# Side-chain swaps in a minibinder against a Sphingomonadales urease

A lone tyrosine was the only aromatic residue at this site on a Sphingomonadales urease, a mostly helical surface mixing acidic and hydrophobic side chains. The binder had 75 residues, and the target sequence may represent just one domain of the enzyme.

Target: MIVTALTLLFAAQAAALGEDYPPCDQEKADQGIQSAMNICAYNDYRKADADLNATWKKAAANAKAIDADADTSQFAELLASQRAWLAYRDAQCELETNRYLGGSIMPLVRANCLESMTEKRTAELNKYLEFPN

Starting binder: MKIDLTLNPSNDEPDLKDLVDEVDAFLDEVDPSDVEKITNYVRRKAAEFAKKKGLSKYKFLKLFVNLMRHARFER

Predicted structure:
């Protein structure tokens, strides 16, 4: 795997090829080393992504159970909503990140955007789960 | 000590809520096209909060970016 000249974009591609990503060196990040801050910010997003995936599994199972009981289409509607949200999240975070074009802070800005939007979506799915059947 | 610096509704950190409320009050009064004034204000408030809470440089930068994101895209 070649990750040298295309480092920042290849971090996303490396994650797509497997689930490994460099560990966060919190001590260096806390000292303000930009590359460490970028890596730690993406790891914070990965935690938010994992939380979303866990919540999604619950929301999907809930919608399927409702559909089986009431012969409805809640899961199909929820899935369509989730896919639209994912596309929106990625486009919005590109828009926000491009305000820092050419800056070494761009990966941190992208990761923070992804984390923030993903945590907000998890909260939305939890509200969905709290809605009476 | 880890402080949750996300600005979503599920975050119950009282000092962060107060900070966001203060920033929102400023944003209600400022010309929204005055990006330099907004950026300088947000940087100063994030730095004051970071000093008060003993935040690392990483936590300060996350806070600043999250507040700028809030100011520019979420109000």
């Amino acid at each position: 795997m070649i990750v040298t000249a295309l480092t920042l974009l290849f971090a996303a591609q490396a994650a797509a090829l497997g689930e490994d990503y460099p560990p966060c060196d919190q001590e260096k990040a806390d000292q303000g080393i930009q590359s460490a801050m970028n890596i730690c910010a993406y790891n914070d997003y990965r935690k938010a992504d994992a939380d979303l995936n866990a919540t999604w599994k619950k929301a999907a199972a809930n919608a399927k159970a409702i559909d089986a009981d009431a012969d409805t289409s809640q899961f199909a509607e929820l899935l369509a909503s989730q896919r639209a949200w994912l596309a929106y999240r990625d486009a919005q975070c590109e828009l926000e990140t491009n305000r820092y074009l050419g800056g070494s802070i761009m990966p941190l800005v992208r990761a923070n955007c992804l984390e923030s939007m993903t945590e907000k979506r998890t909260a939305e799915l939890n509200k969905y789960l709290e809605f009476p059947n | 000590m880890k402080i949750d610096l996300t600005l979503n509704p599920s975050n119950d950190e009282p000092d962060l809520k107060d900070l966001v409320d203060e920033v929102d009050a400023f944003l209600d009064e400022v010309d929204p096209s005055d990006v330099e004034k907004i950026t300088n204000y947000v940087r100063r408030k994030a730095a004051e909060f970071a000093k008060k809470k003993g935040l690392s440089k990483y936590k300060f930068l996350k806070l600043f970016v999250n507040l700028m994101r809030h100011a520019r895209f979420e109000r």

Every structure and outcome here came from prediction, and none was measured. Each trial applied several swaps to the best design so far, called the reference. Residues belong to the binder unless marked as the target's.

## Trial 1: Ser56His, Tyr58Leu, Arg69Leu

This variant ranked far lower than the start. Ser56 had hydrogen-bonded to target Asp30, Tyr58 to target Asp44, and Arg69 had formed a salt bridge with target Glu96. Leucine side chains offer neither interaction, a plausible cost, though no reliable pose emerged.

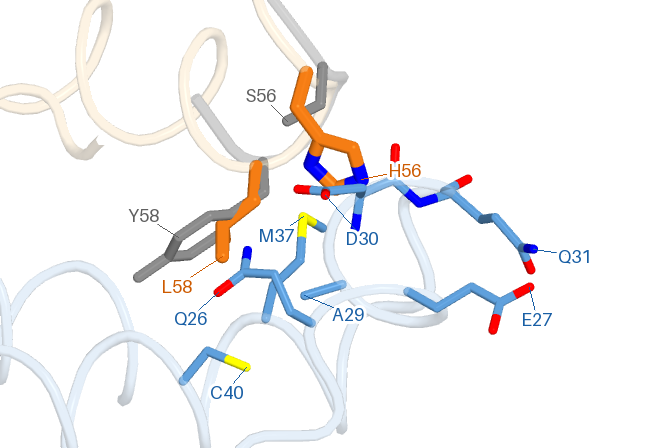
Tyr58Leu and Ser56His overlaid on the earlier pose near target Asp30 and Met37, with old side chains gray, new ones orange and target residues blue. In every panel, a dashed line is a polar contact in that particular model; the text goes by what most predictions agree on, which may be fewer bonds.

## Trial 2: Val35Glu, Leu61Arg, Arg69His, Phe73His

These swaps underperformed badly in silico. Leu61 had rested against target Met37, Ile105 and Leu108, a greasy patch probably ill suited to arginine. The histidines replaced two residues touching target Glu96, and without a dependable pose the causes stayed unresolved.

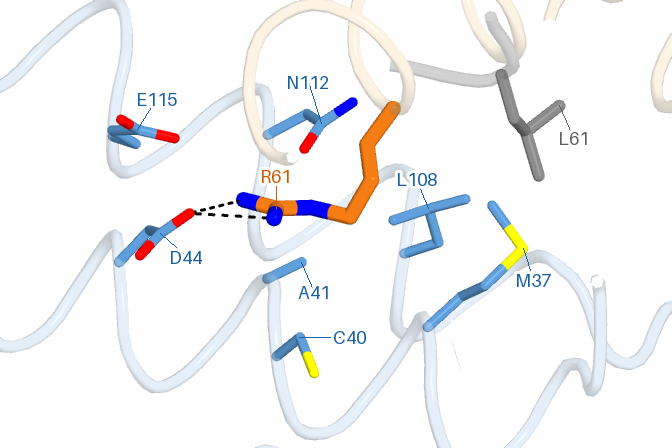
Leu61Arg near target Met37 and Leu108.

## Trial 3: Asn8Lys, Lys62Thr, Arg72Tyr

By the model, this design was far less likely to bind. Lys62 had paired with target Asp44 and Glu115, and Asn8 had hydrogen-bonded to target Glu119. The new placement was uncertain, but short, neutral threonine presumably could not bridge the two acids.

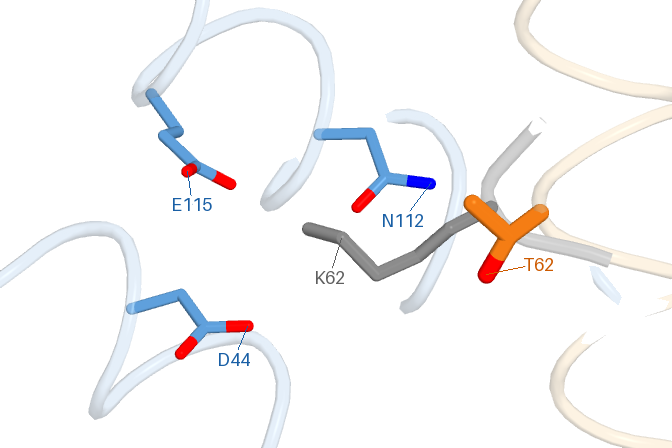
Lys62Thr with target Asp44, Asn112 and Glu115.

## Trial 4: Leu61Met, Lys62Arg, Arg69Lys

This conservative set came out far behind in the prediction, with no trustworthy pose. All charges were preserved, suggesting that side-chain shape and reach mattered in at least one of these interface positions.

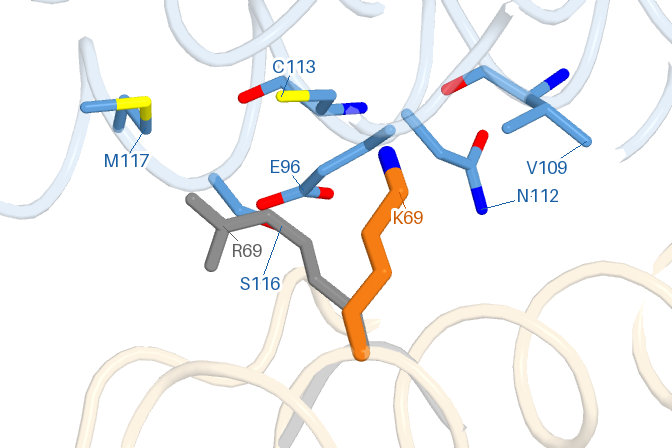
Arg69Lys overlaid on the earlier pose near target Glu96 and Cys113.

## Trial 5: Glu13Asp, Val35Glu, Lys37Tyr

The variant ranked higher and became the reference. Where Val35 had made no lasting contact, Glu35 formed a salt bridge with target Arg99, perhaps offsetting the nearby positive charge of Arg72. Arg72 also gained a hydrogen bond to target Tyr100, while positions 13 and 37 stayed off the interface. In trial 2, the companion swaps had probably masked any benefit of Val35Glu.

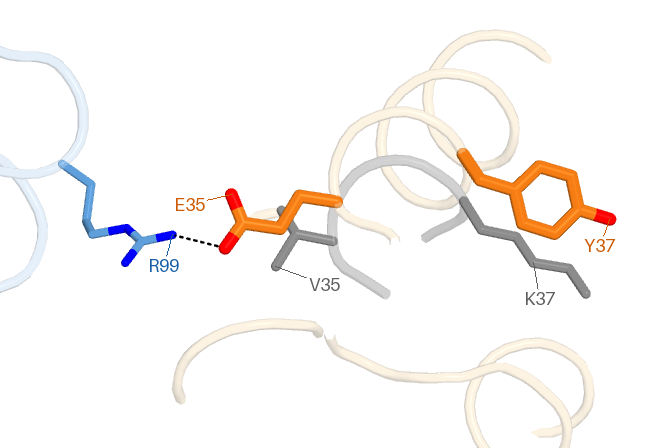
Val35Glu and Lys37Tyr with target Arg99.

## Trial 6: Val20Ile, Lys57Ala, Leu61Thr

All three swaps were kept after outperforming the reference in silico. Ala57 retained the backbone hydrogen bond to target Asp30 but lost lysine's packing against target Gln31 and Gly32. Thr61 touched only target Leu108, and position 20 made no contact. This thinner packing did not explain the gain.

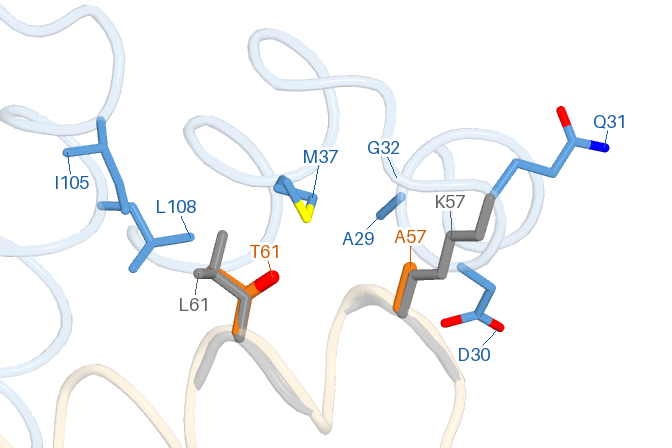
Lys57Ala and Leu61Thr near target Asp30, Met37 and Leu108.

## Trial 7: Asn11Asp, Lys17Arg, Glu74Ser

The design ranked about level, so the reference stayed. Ser74 gave up the salt bridge to target Lys120, while positions 11 and 17 remained out of contact. That bridge may have been dispensable, or balanced by a new hydrogen bond from Arg69 to target Ser116.

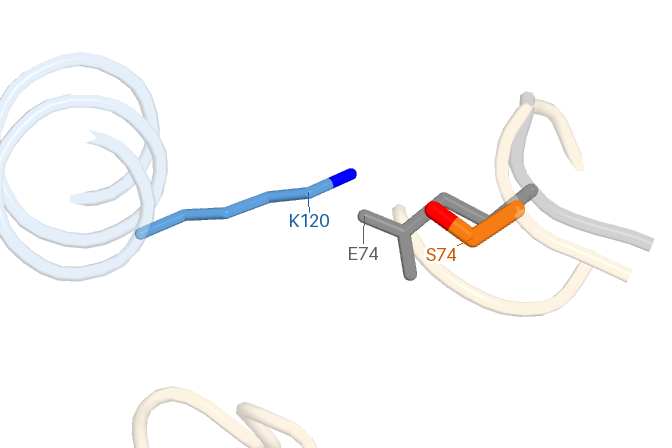
Glu74Ser beside target Lys120.

## Trial 8: Asn8Asp, Ala57Tyr, Tyr58Lys, Phe73Asn

This combination was computed to be highly unfavorable. In a different pose, Tyr57 took over much of Tyr58's packing against target Ala29, Met37 and Cys40, and Lys58 paired with target Asp44 and Glu115. Asn73 lost phenylalanine's contacts with target Leu95 and Glu96. The new interactions were apparently poor substitutes.

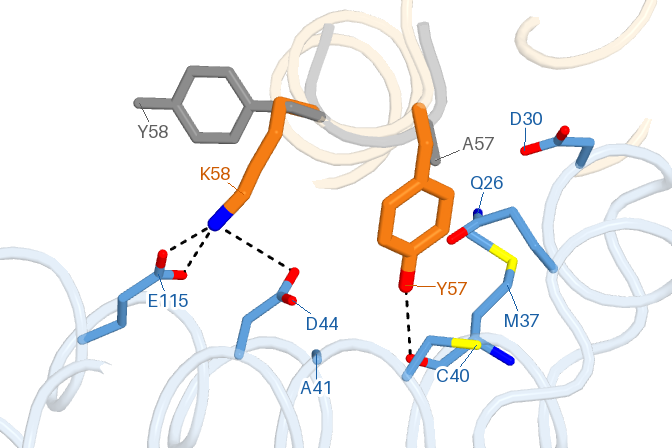
Tyr58Lys and Ala57Tyr near target Met37 and Asp44, with the old binder overlaid on the new pose.

## Trial 9: Tyr58Thr, Arg72Tyr, Phe73Asn

These swaps ranked far lower, and the binder could not be placed reliably. Small polar residues replaced the rings at 58 and 73, probably weakening packing at both ends of the third helix.

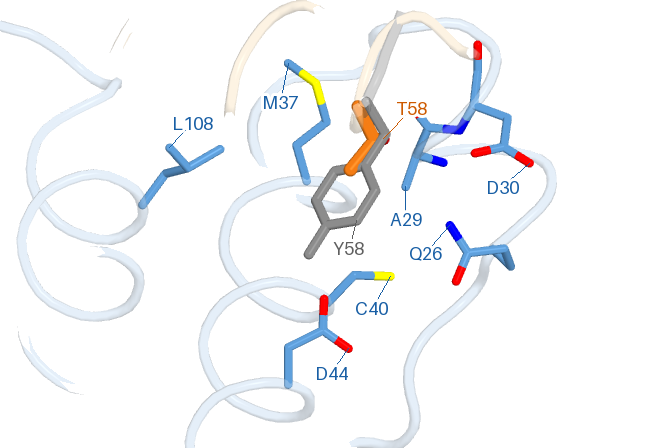
Tyr58Thr overlaid on the earlier pose near target Met37, Cys40 and Asp44.

## Trial 10: Glu35Asn, Met68Gly, Arg72Leu

The variant came out behind in the prediction. Asn35 lost the salt bridge to target Arg99, and Leu72 still touched that arginine but lost the hydrogen bond to target Tyr100. Gly68 removed a glancing contact with the same tyrosine and may have loosened the helix.

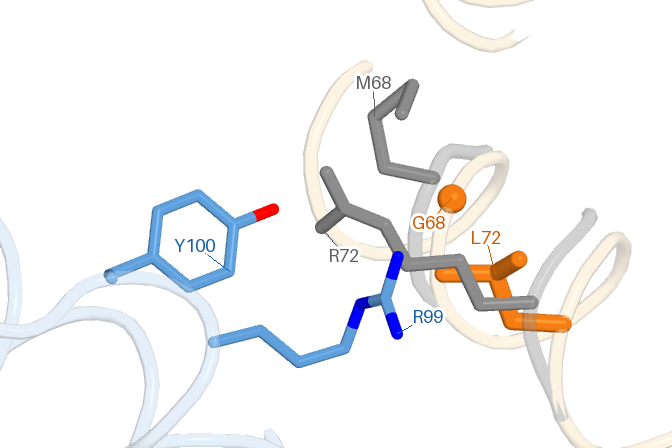
Arg72Leu and Met68Gly with target Arg99 and Tyr100.

## Trial 11: Glu35Arg, Ala57Gly, Phe73Leu

Binding became far less likely, by the model. Arg35 lay against target Leu101 instead of pairing with target Arg99, and Leu73 lost steady contact. Gly57 kept a hydrogen bond to target Asp30, but the pose shifted and Ser56 let go of that residue. Charge reversal at 35 may have contributed.

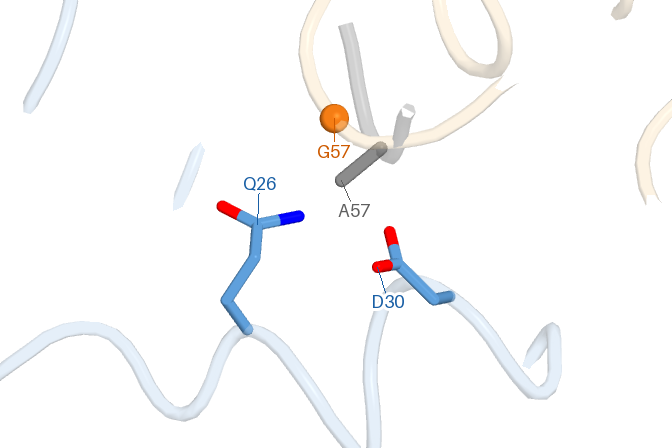
Ala57Gly near target Gln26 and Asp30, with the old binder overlaid on the new pose.

## Trial 12: Met1Lys, Pro9Asn, Asn11Asp, Ala47Lys

This set was computed to be favorable and became the reference. None of the old residues had held the target, and of the new ones only Asn9 grazed it, at target Glu119. Thr6, however, gained packing against target Glu115 and Ser116. Removing proline perhaps let the loop settle, although Asp4 also came near the like-charged target Glu119.

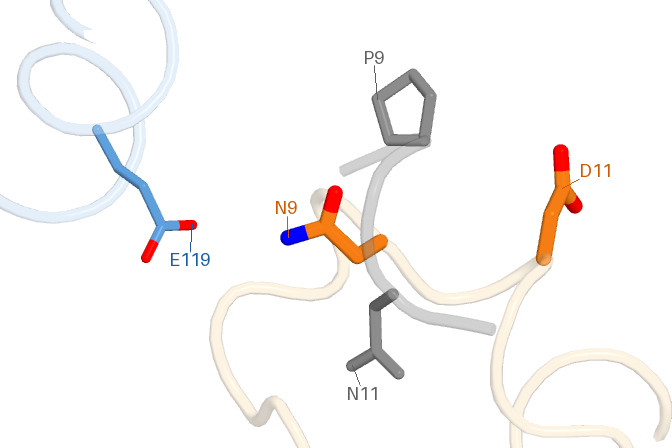
Pro9Asn and Asn11Asp with target Glu119, the old binder overlaid on the new pose.

## Trial 13: Thr6Asn, Asn8Tyr, Lys62Trp, Arg72Tyr

The design underperformed heavily in silico and had no convincing pose. Thr6 and Asn8 had both hydrogen-bonded to target Glu119, with Asn8 also bonding to target Ser116. Bulky rings plausibly disrupted this network and the salt bridges of Lys62.

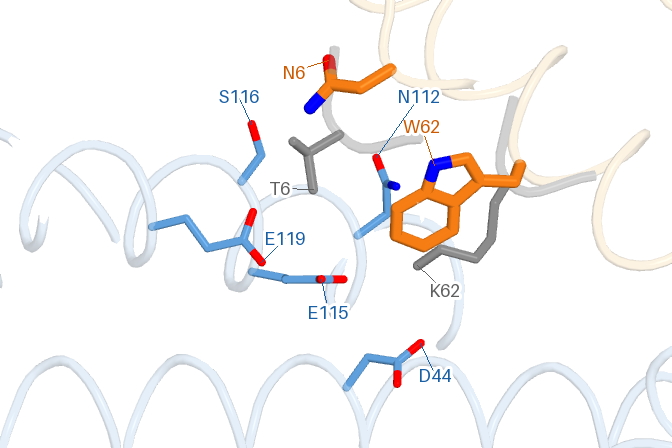
Lys62Trp and Thr6Asn near target Asp44, Glu115 and Glu119.

## Trial 14: Tyr58Leu, Arg72Gln, Glu74Asp

This variant ranked lower. Leu58 still touched target Ala29 and Met37 but lost tyrosine's hydrogen bonds to target Cys40, Ala41 and Asp44. Gln72 no longer bonded to target Tyr100, and Asp74 only brushed target Lys120. All three replacements seemed to lack the necessary reach.

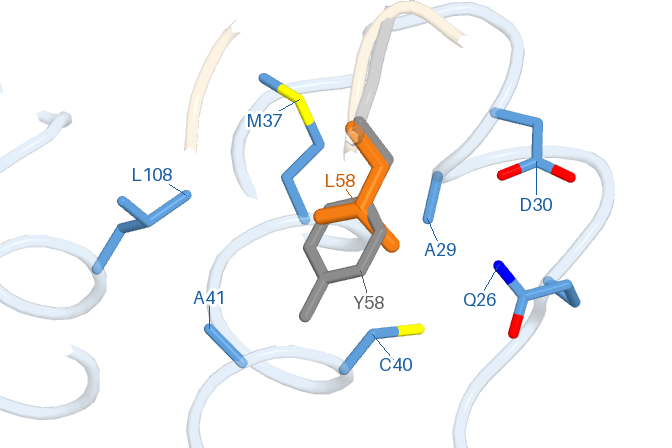
Tyr58Leu among target Ala29, Met37, Cys40 and Ala41.

## Trial 15: Asn8Gln, Glu35Lys, Thr61Ile

The prediction put this design far behind. Gln8 lost asparagine's hydrogen bonds, and Lys35 set a positive charge beside target Arg99, which Arg72 stopped touching. Ile61 met target Met37 and Leu108 as Thr61 did in this reference, making the other two swaps likelier causes.

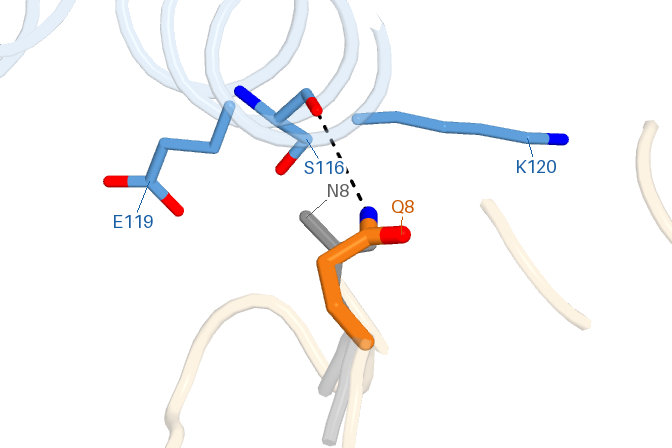
Asn8Gln with target Ser116, Glu119 and Lys120.

## Trial 16: Ala57Gln, Lys62Tyr, Arg69Met

These swaps were computed to be strongly unfavorable, leaving the pose undetermined. They removed the positive charges facing target Asp44, Glu115 and Glu96, which probably left those acids without partners.

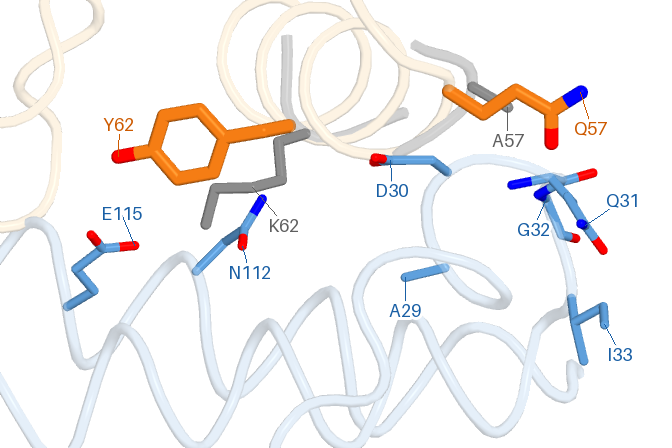
Ala57Gln and Lys62Tyr overlaid on the earlier pose near target Asp30 and Glu115.

## Trial 17: Asn8Asp, Pro9-site swap Asn9Gly, Phe73Leu

Asn8Asp, Asn9Gly and Phe73Leu together ranked far lower. Positions 8 and 9 lost their contacts, as did Thr6, possibly because target Glu119 repelled Asp8 and glycine made the loop floppier. Leu73 only skimmed target Gln92 and Glu96, whereas phenylalanine had packed against target Leu95 and Glu96.

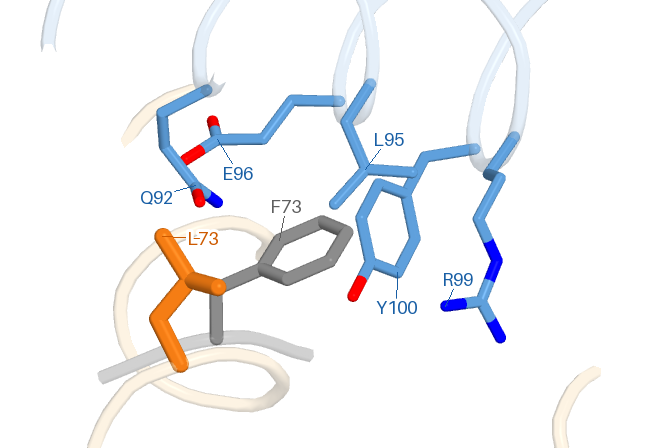
Phe73Leu near target Gln92, Leu95 and Glu96.

## The resulting design

The best design came from trial 12 and ranked far higher than the start, with a confidently predicted interface. It carried the swaps of trials 5, 6 and 12.

Final binder: KKIDLTLNNSDDDPDLKDLIDEVDAFLDEVDPSDEEYITNYVRRKAKEFAKKKGLSAYKFTKLFVNLMRHARFER

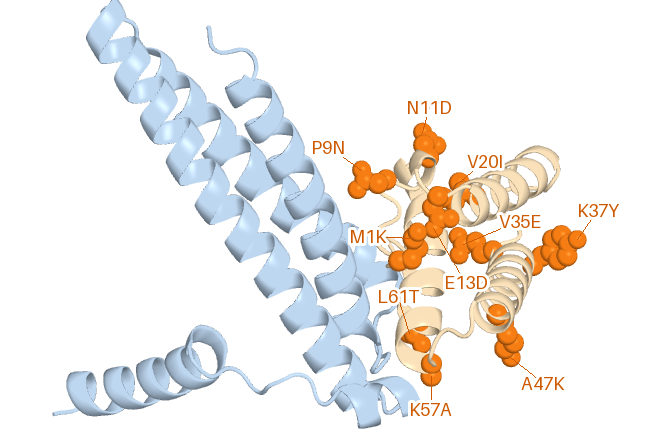
The final complex, with the target pale blue, the binder pale orange and side chains changed from the start as orange spheres.

## What this target wanted from a binder

The predictions favored an interface built on the third helix, with an aromatic residue near each end: Tyr58 packing on target Met37 and bonding to target Asp44, and Phe73 against target Leu95. Between them, Lys62 and Arg69 met the target's acids, Val65 covered target Leu108 and Val109, and Asn66 bonded to target Asn112. Small residues sufficed at 57 and 61.

Around that core, they favored an acid at 35 facing target Arg99, Arg72 reaching target Tyr100, and compact polar residues at 6 and 8 beside target Ser116 and Glu119.

Designs ranked lower whenever they put a positive charge at 35 or replaced Asn8, Tyr58, Lys62, Arg69, Arg72 or Phe73, even conservatively. Those were the changes to avoid, although swaps always came in groups, so each residue's importance remained an inference.